# Fitting a nanobody to a DUF3606 domain

A proline near the start of a helix marked the site on this target, a DUF3606 domain-containing protein from Ignavibacteriota. The starting nanobody gathered its CDR1 and CDR2 loops around that ring, rested its framework along the helix, and paired the end of CDR3 with a target strand.

Target sequence: MRVRSESVDMRRYPFRGIYTEVAKEEGVTPEAIRQAVKYGNPRILEKVAGKIEERRAKVRRYNDAVA

Starting nanobody: EVQLQASGGGLVQAGGSLRLSCAASGRTLSNSFFAWFRQAPGKEREFVTAINWSRGITSYTDSVKGRFTISRDNAKNTVYLEMNSLKPEDTAVYYCATIEYYSDYDSGTEYLKIYWGQGTQVTVSS

All structures and changes in binding described here came from computation, not experiment. At each step, a script swapped residues in the parent, the best design up to that point. Numbering runs sequentially along each chain and follows no antibody scheme.

## 1. I99F, T109S, L112R and K113R

According to the model, I99F, T109S, L112R and K113R together likely diminished binding severely. In the parent, I99 lay against target L45, K113 against target S7, and L112 shared a backbone hydrogen bond with target V8. The variant could not be placed reliably, so no single CDR3 swap could be blamed.

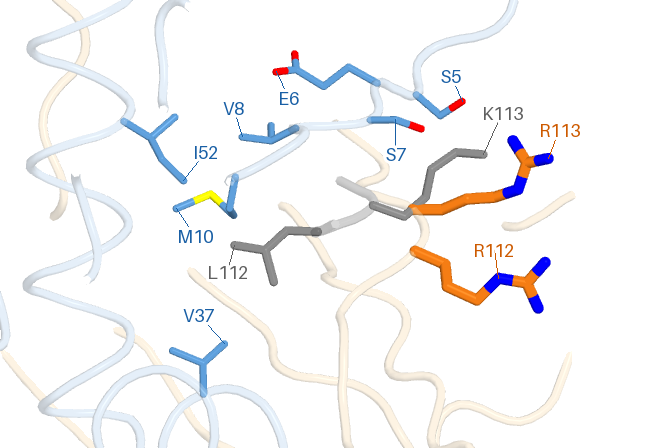
L112R and K113R are overlaid on the parent's pose near target S7 and V8, with old side chains gray, new ones orange and target residues blue. Each close-up shows one of several predicted models, with close polar atoms joined by dashes; some don't hold up in repeat predictions, and the text doesn't count them.

## 2. I99M and E110G

The I99M/E110G mutant was expected to bind far less avidly than the parent. Glycine removed the carboxylate that had formed a salt bridge with target R34, while methionine put a flexible chain where branched isoleucine had met target L45. Either might have mattered, but no dependable complex emerged to distinguish them.

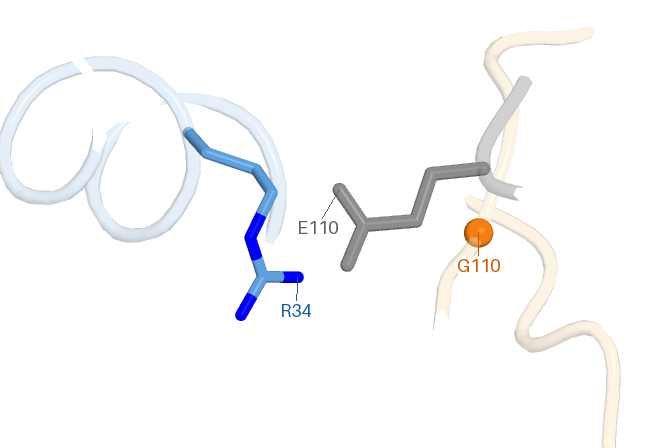
E110G is shown with target R34.

## 3. S59T and S107T

Following S59T and S107T, the nanobody was predicted to bind about as strongly as before, and the parent was retained. Threonine preserved the hydroxyl at binder position 59, along with its hydrogen bond to target E46 and its packing on target P42. Binder position 107 gave up only a glancing contact with target R11.

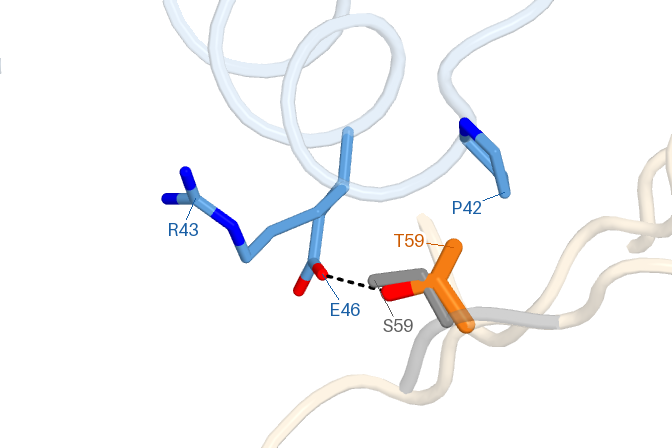
S59T is shown among target P42, R43 and E46.

## 4. T109R

The model indicated that T109R likely enhanced binding, and the swap was carried forward. The threonine had only grazed target D9 and R11. The arginine lay near target R12, a like charge, which did not explain the gain. Elsewhere, binder Y101 began packing on target R34, so the benefit may have been indirect.

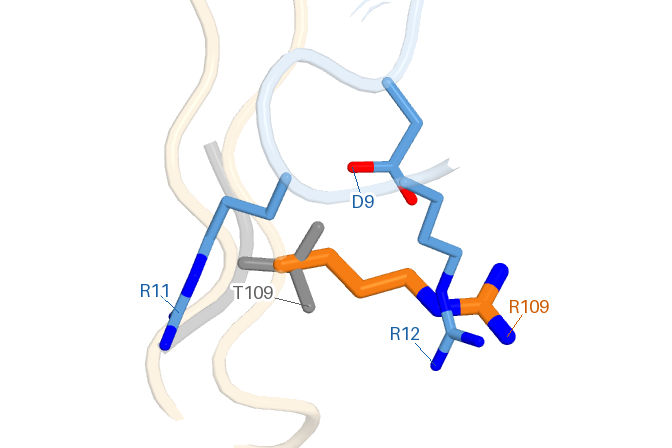
T109R appears beside target D9, R11 and R12.

## 5. A50V, I57R, R109K and Y111P

The mutant bearing A50V, I57R, R109K and Y111P was expected to bind much less avidly than the parent. Both new CDR2 side chains touched target P42, while binder F33 lost its hold on target N41 and P42. The lysine rested on target R11, and the proline failed to replace the tyrosine's packing on target S7. Crowding in one place and lost cover in another were both plausible causes.

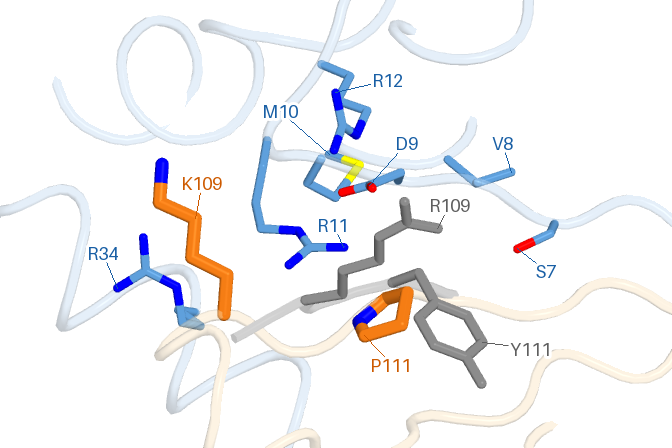
Y111P and R109K are shown with target S7 through R12 and R34.

## 6. Y111W

Following Y111W, predicted binding was weaker. The tyrosine had packed on target S7, whereas tryptophan merely brushed target S7, V8 and D9. This lone swap suggested that aromatic character was not enough, since the larger ring apparently fitted the strand less closely.

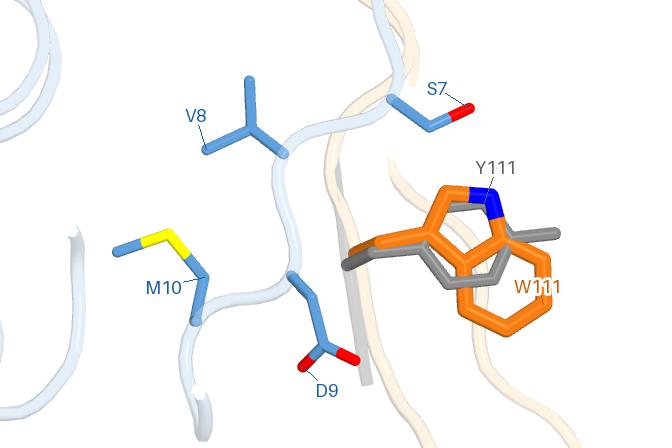
Y111W is drawn alongside target S7, V8, D9 and M10.

## 7. Y101N

By the model's account, Y101N likely diminished binding. The tyrosine had hydrogen-bonded to target R34 and packed on both R34 and K38. Asparagine touched target V37 and K38 but no longer reached R34. Arginine and lysine have long hydrocarbon stems, and a small polar amide probably covered this partly greasy surface poorly.

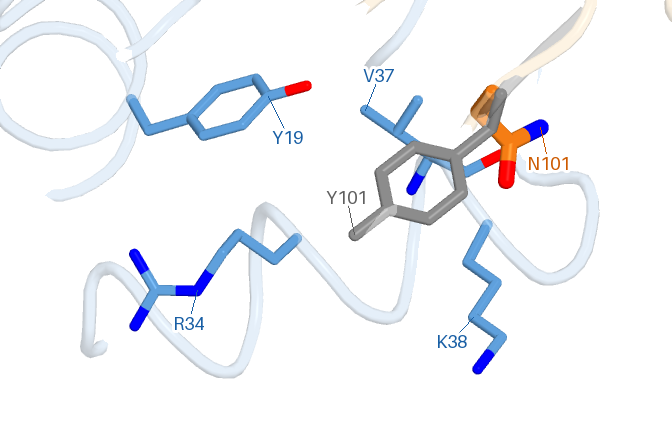
Y101N is shown with target R34, V37 and K38.

## 8. F33V and I114Y

The F33V/I114Y mutant was expected to bind more avidly than the parent, and replaced it. Tyrosine at binder position 114 kept the backbone bond to target E6 and the packing on V8, and extended to target I52, thereby spanning strand and helix.

In CDR1, the smaller valine retained target G40 and L45 while releasing N41 and P42. Binder N52 gained a hydrogen bond to the backbone of target Y39, and binder L112 reached target V37. The contributions of the two swaps could not be separated.

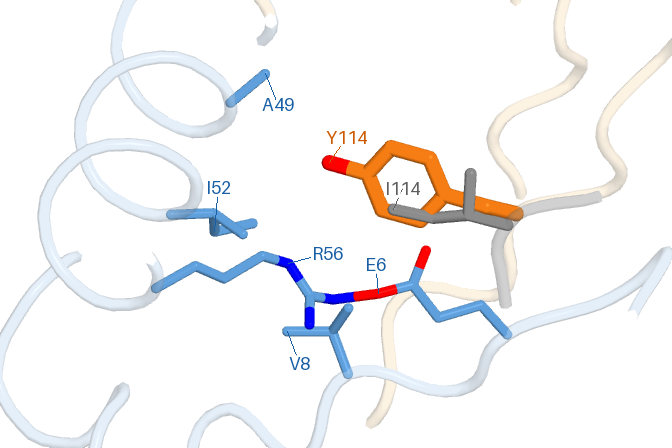
I114Y appears among target E6, V8, A49 and I52.

## 9. L29P and Y105P

Following L29P and Y105P, modelled binding was about as strong as before, and neither swap was kept. Neither position held a steady contact with the target before or after. Proline restricts the backbone, but these loop sites seemed to tolerate it.

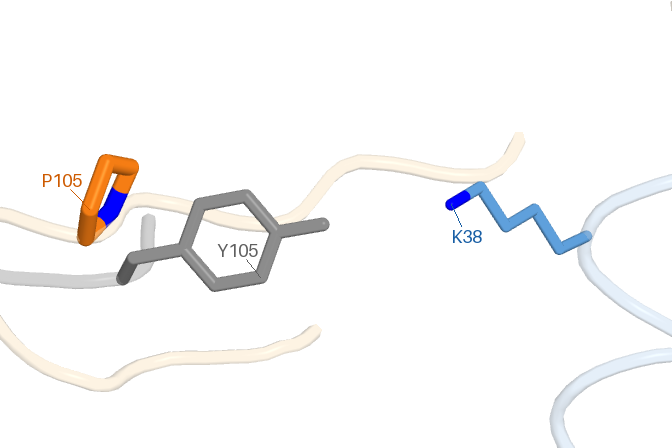
Y105P is shown with target K38.

## 10. Y105F and Y114R

From what the model said, Y105F with Y114R likely diminished binding greatly. Binder position 105 remained out of contact. The arginine abandoned target V8, I52 and the backbone bond to E6, forming salt bridges with target E46 and E53 instead. The nanobody shifted, and its framework R45 lost its own bridge to E53. The new ion pairs apparently could not repay the loss of strand pairing and nonpolar packing.

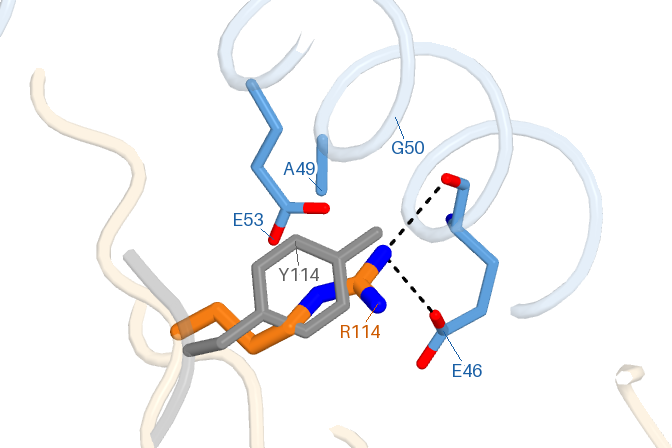
Y114R is shown near target E46 and E53, with the parent overlaid on the variant's pose.

## 11. L112P, Y114I and Y115K

The L112P/Y114I/Y115K mutant was expected to bind far less avidly than the parent. No trustworthy pose was found, but every swap fell in the strand-pairing segment. Proline lacks an amide hydrogen and may have disrupted the backbone pairing with target V8. The other swaps removed the rings that had rested on target I52 and S5.

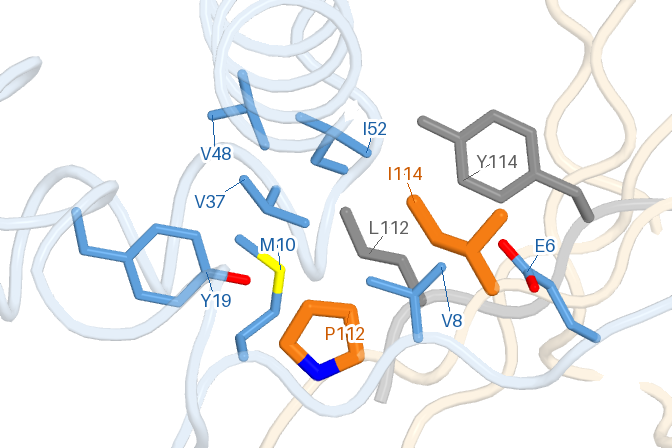
L112P and Y114I are drawn with target E6, V8, V37 and I52.

## 12. E100S, Y101L, Y102Q and Y105P

Following E100S, Y101L, Y102Q and Y105P, the nanobody was predicted to bind more strongly, and it became the parent. Of these positions, only 101 touched the target steadily. Leucine there kept target V37 and K38 and let go of R34, much as asparagine had, which suggested that nonpolar character mattered more than reaching R34. Binder K113 also gained a hydrogen bond to target S7, while backbone bonds to target M10 and R11 disappeared. The other swaps may have reshaped the loop, so leucine could not take sole credit.

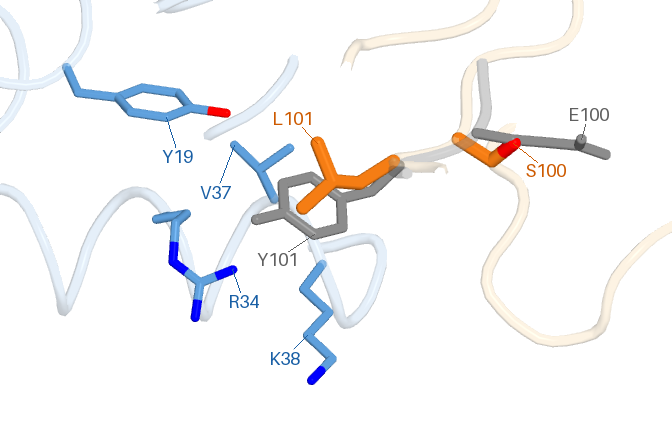
Y101L and E100S are shown with target R34, V37 and K38.

## 13. I57A, T58F, Y111F and L112W

The model indicated that I57A, T58F, Y111F and L112W likely diminished binding sharply. The CDR2 contacts with target P42 changed little, while phenylalanine at binder position 111 left target S7 for D9. Where leucine had touched target L45, tryptophan kept the backbone bond and spread across a hydrophobic patch that included target M10, V37, V48 and I52. This wider contact did not rescue the variant, perhaps because the ring crowded the patch or because losing S7 cost more.

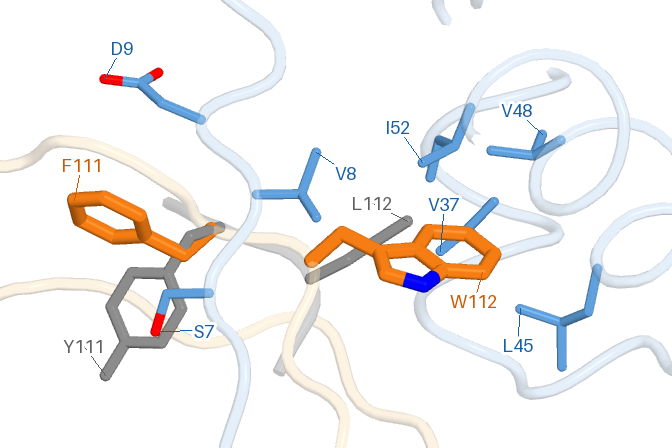
L112W and Y111F appear with target S7, V8, D9, V37 and L45.

## 14. T28I, I57S and S103T

The T28I/I57S/S103T mutant was expected to bind more avidly than the parent, and all three swaps were kept. Serine at binder position 57 lay against target P42, as isoleucine had, and the other two positions made no lasting contact before or after. The contacts left this gain unexplained.

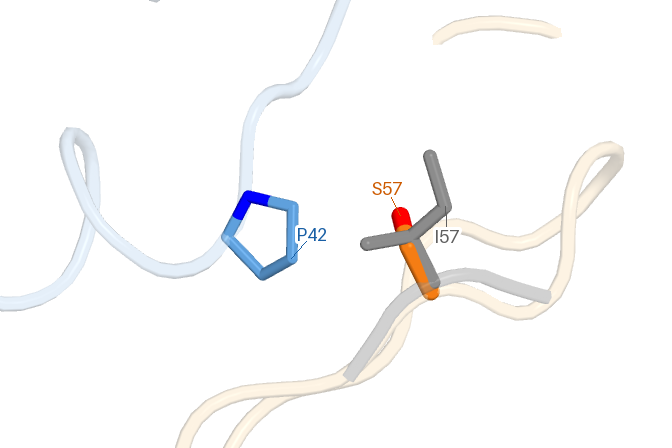
I57S is shown beside target P42.

## 15. N52D, T103S, R109S and Y114I

Following N52D, T103S, R109S and Y114I, computed binding was much weaker. Binder N52 had hydrogen-bonded to the backbone of target Y39 and G40. Aspartate, whose charged side chain cannot donate such bonds, only packed on target P42. Serine at 109 forfeited a salt bridge that the parent's arginine by then made with target D9, and isoleucine at 114 lost target V8 and I52. Any of these losses could have contributed, while binder position 103 stayed clear of the target.

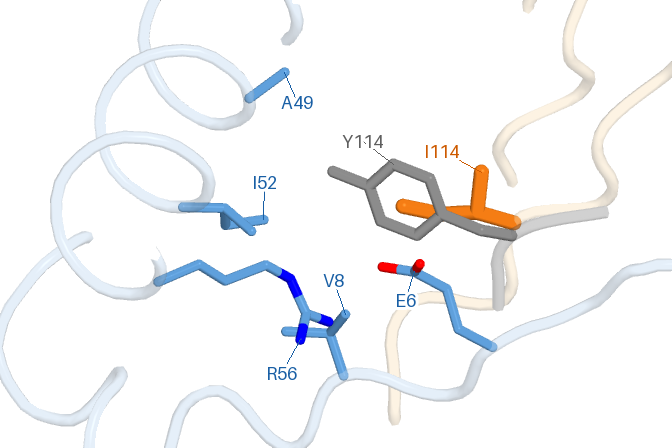
Y114I is drawn among target E6, V8 and I52.

## 16. T58F, I99L and Y114W

According to the model, T58F, I99L and Y114W likely diminished binding by a wide margin. In the parent, T58 and I99 had only skimmed target P42 and L45, respectively, whereas Y114 was seated on target V8 and I52. Tryptophan may have been too large for that seat, though the variant's placement was too uncertain to tell.

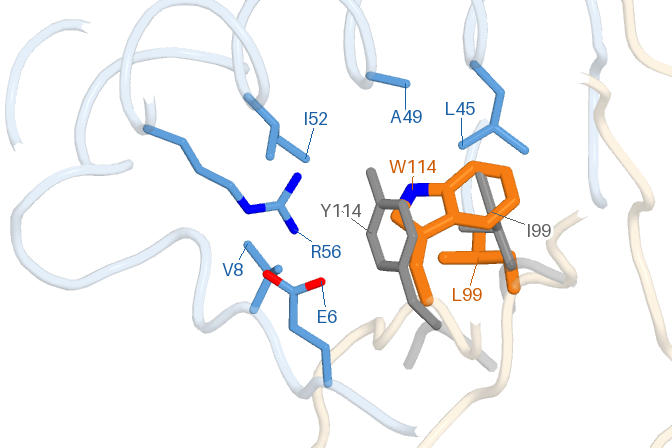
Y114W and I99L are overlaid on the parent's pose near target V8, L45 and I52.

## 17. N31V and V33L

The N31V/V33L mutant was expected to bind less avidly than the parent. Binder N31 had rested on target Y39, a contact that valine did not maintain. Leucine at 33 kept target G40 and L45 and added P42, as the original phenylalanine had. Either the lost contact or the restored bulk might have been responsible.

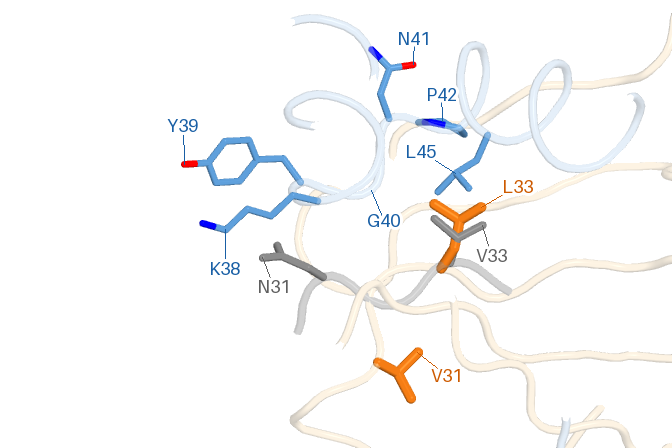
V33L and N31V are shown with target Y39, G40, P42 and L45.

## 18. N31Y, A50Q, K113E and Y115S

Following N31Y, A50Q, K113E and Y115S, the nanobody was predicted to bind far more weakly. Larger side chains entered beside target Y39 and P42, the lysine that had hydrogen-bonded to target S7 became an acid, and the ring on target S5 was removed. Without a credible complex, the damage could not be traced to any one site.

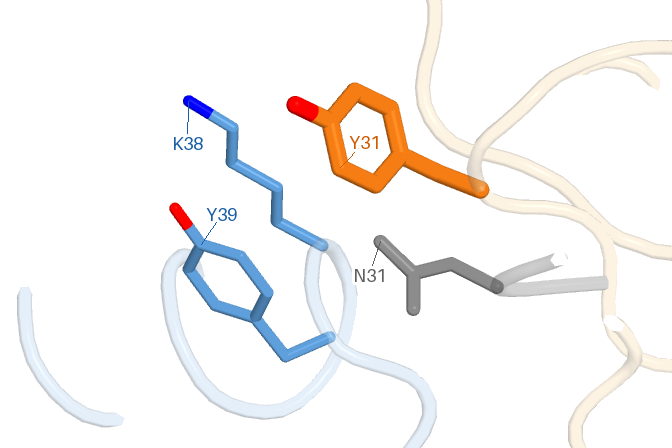
N31Y appears with target K38 and Y39.

## The resulting design

The best design was the one from step 14, predicted to bind far better than the start. It carried T28I, F33V, I57S, E100S, Y101L, Y102Q, S103T, Y105P, T109R and I114Y.

Final sequence: EVQLQASGGGLVQAGGSLRLSCAASGRILSNSVFAWFRQAPGKEREFVTAINWSRGSTSYTDSVKGRFTISRDNAKNTVYLEMNSLKPEDTAVYYCATISLQTDPDSGREYLKYYWGQGTQVTVSS

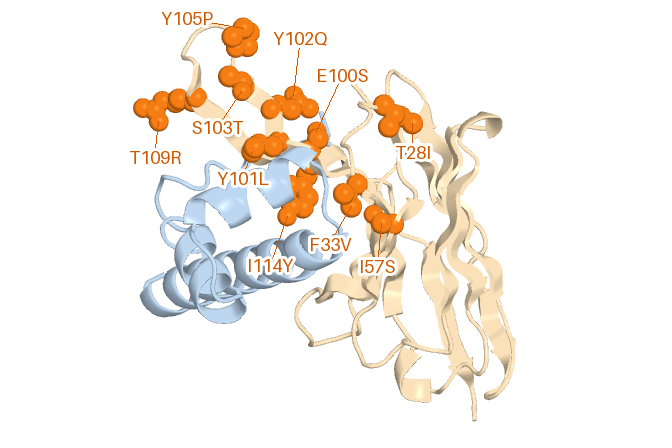
The whole final complex shows the target in pale blue and the binder in pale orange, with side chains that differ from the start as orange spheres.

## What this target wanted from a binder

The predictions favored an intact pairing of strands, with the backbones of binder L112, Y114 and W116 bonded to target V8, E6 and R4. Tyrosine was preferred at 114, where it reached target I52, and at 111, where each replacement lost the packing on target S7.

Around target K38 through E46, the favored binder had nonpolar leucine at 101, compact valine at 33, asparagines at 31 and 52, and small hydroxyl-bearing side chains at 57 and 59. Charge pairs completed the interface: binder E44 with target R60 and R61, binder R45 with target E53, binder R109 with target D9, and binder E110 with target R34.

The predictions disfavored variants with proline or tryptophan at binder position 111 or 112, arginine at 112 or 114, tryptophan at 114, an acid at 52 or 113, or asparagine at 101. Every variant that replaced binder I99 also fared badly, though always in company with other swaps. Only T109R, Y111W and Y101N were tested alone, so the firmest predicted preferences were arginine over threonine at 109, tyrosine over tryptophan at 111, and avoiding a small amide at 101.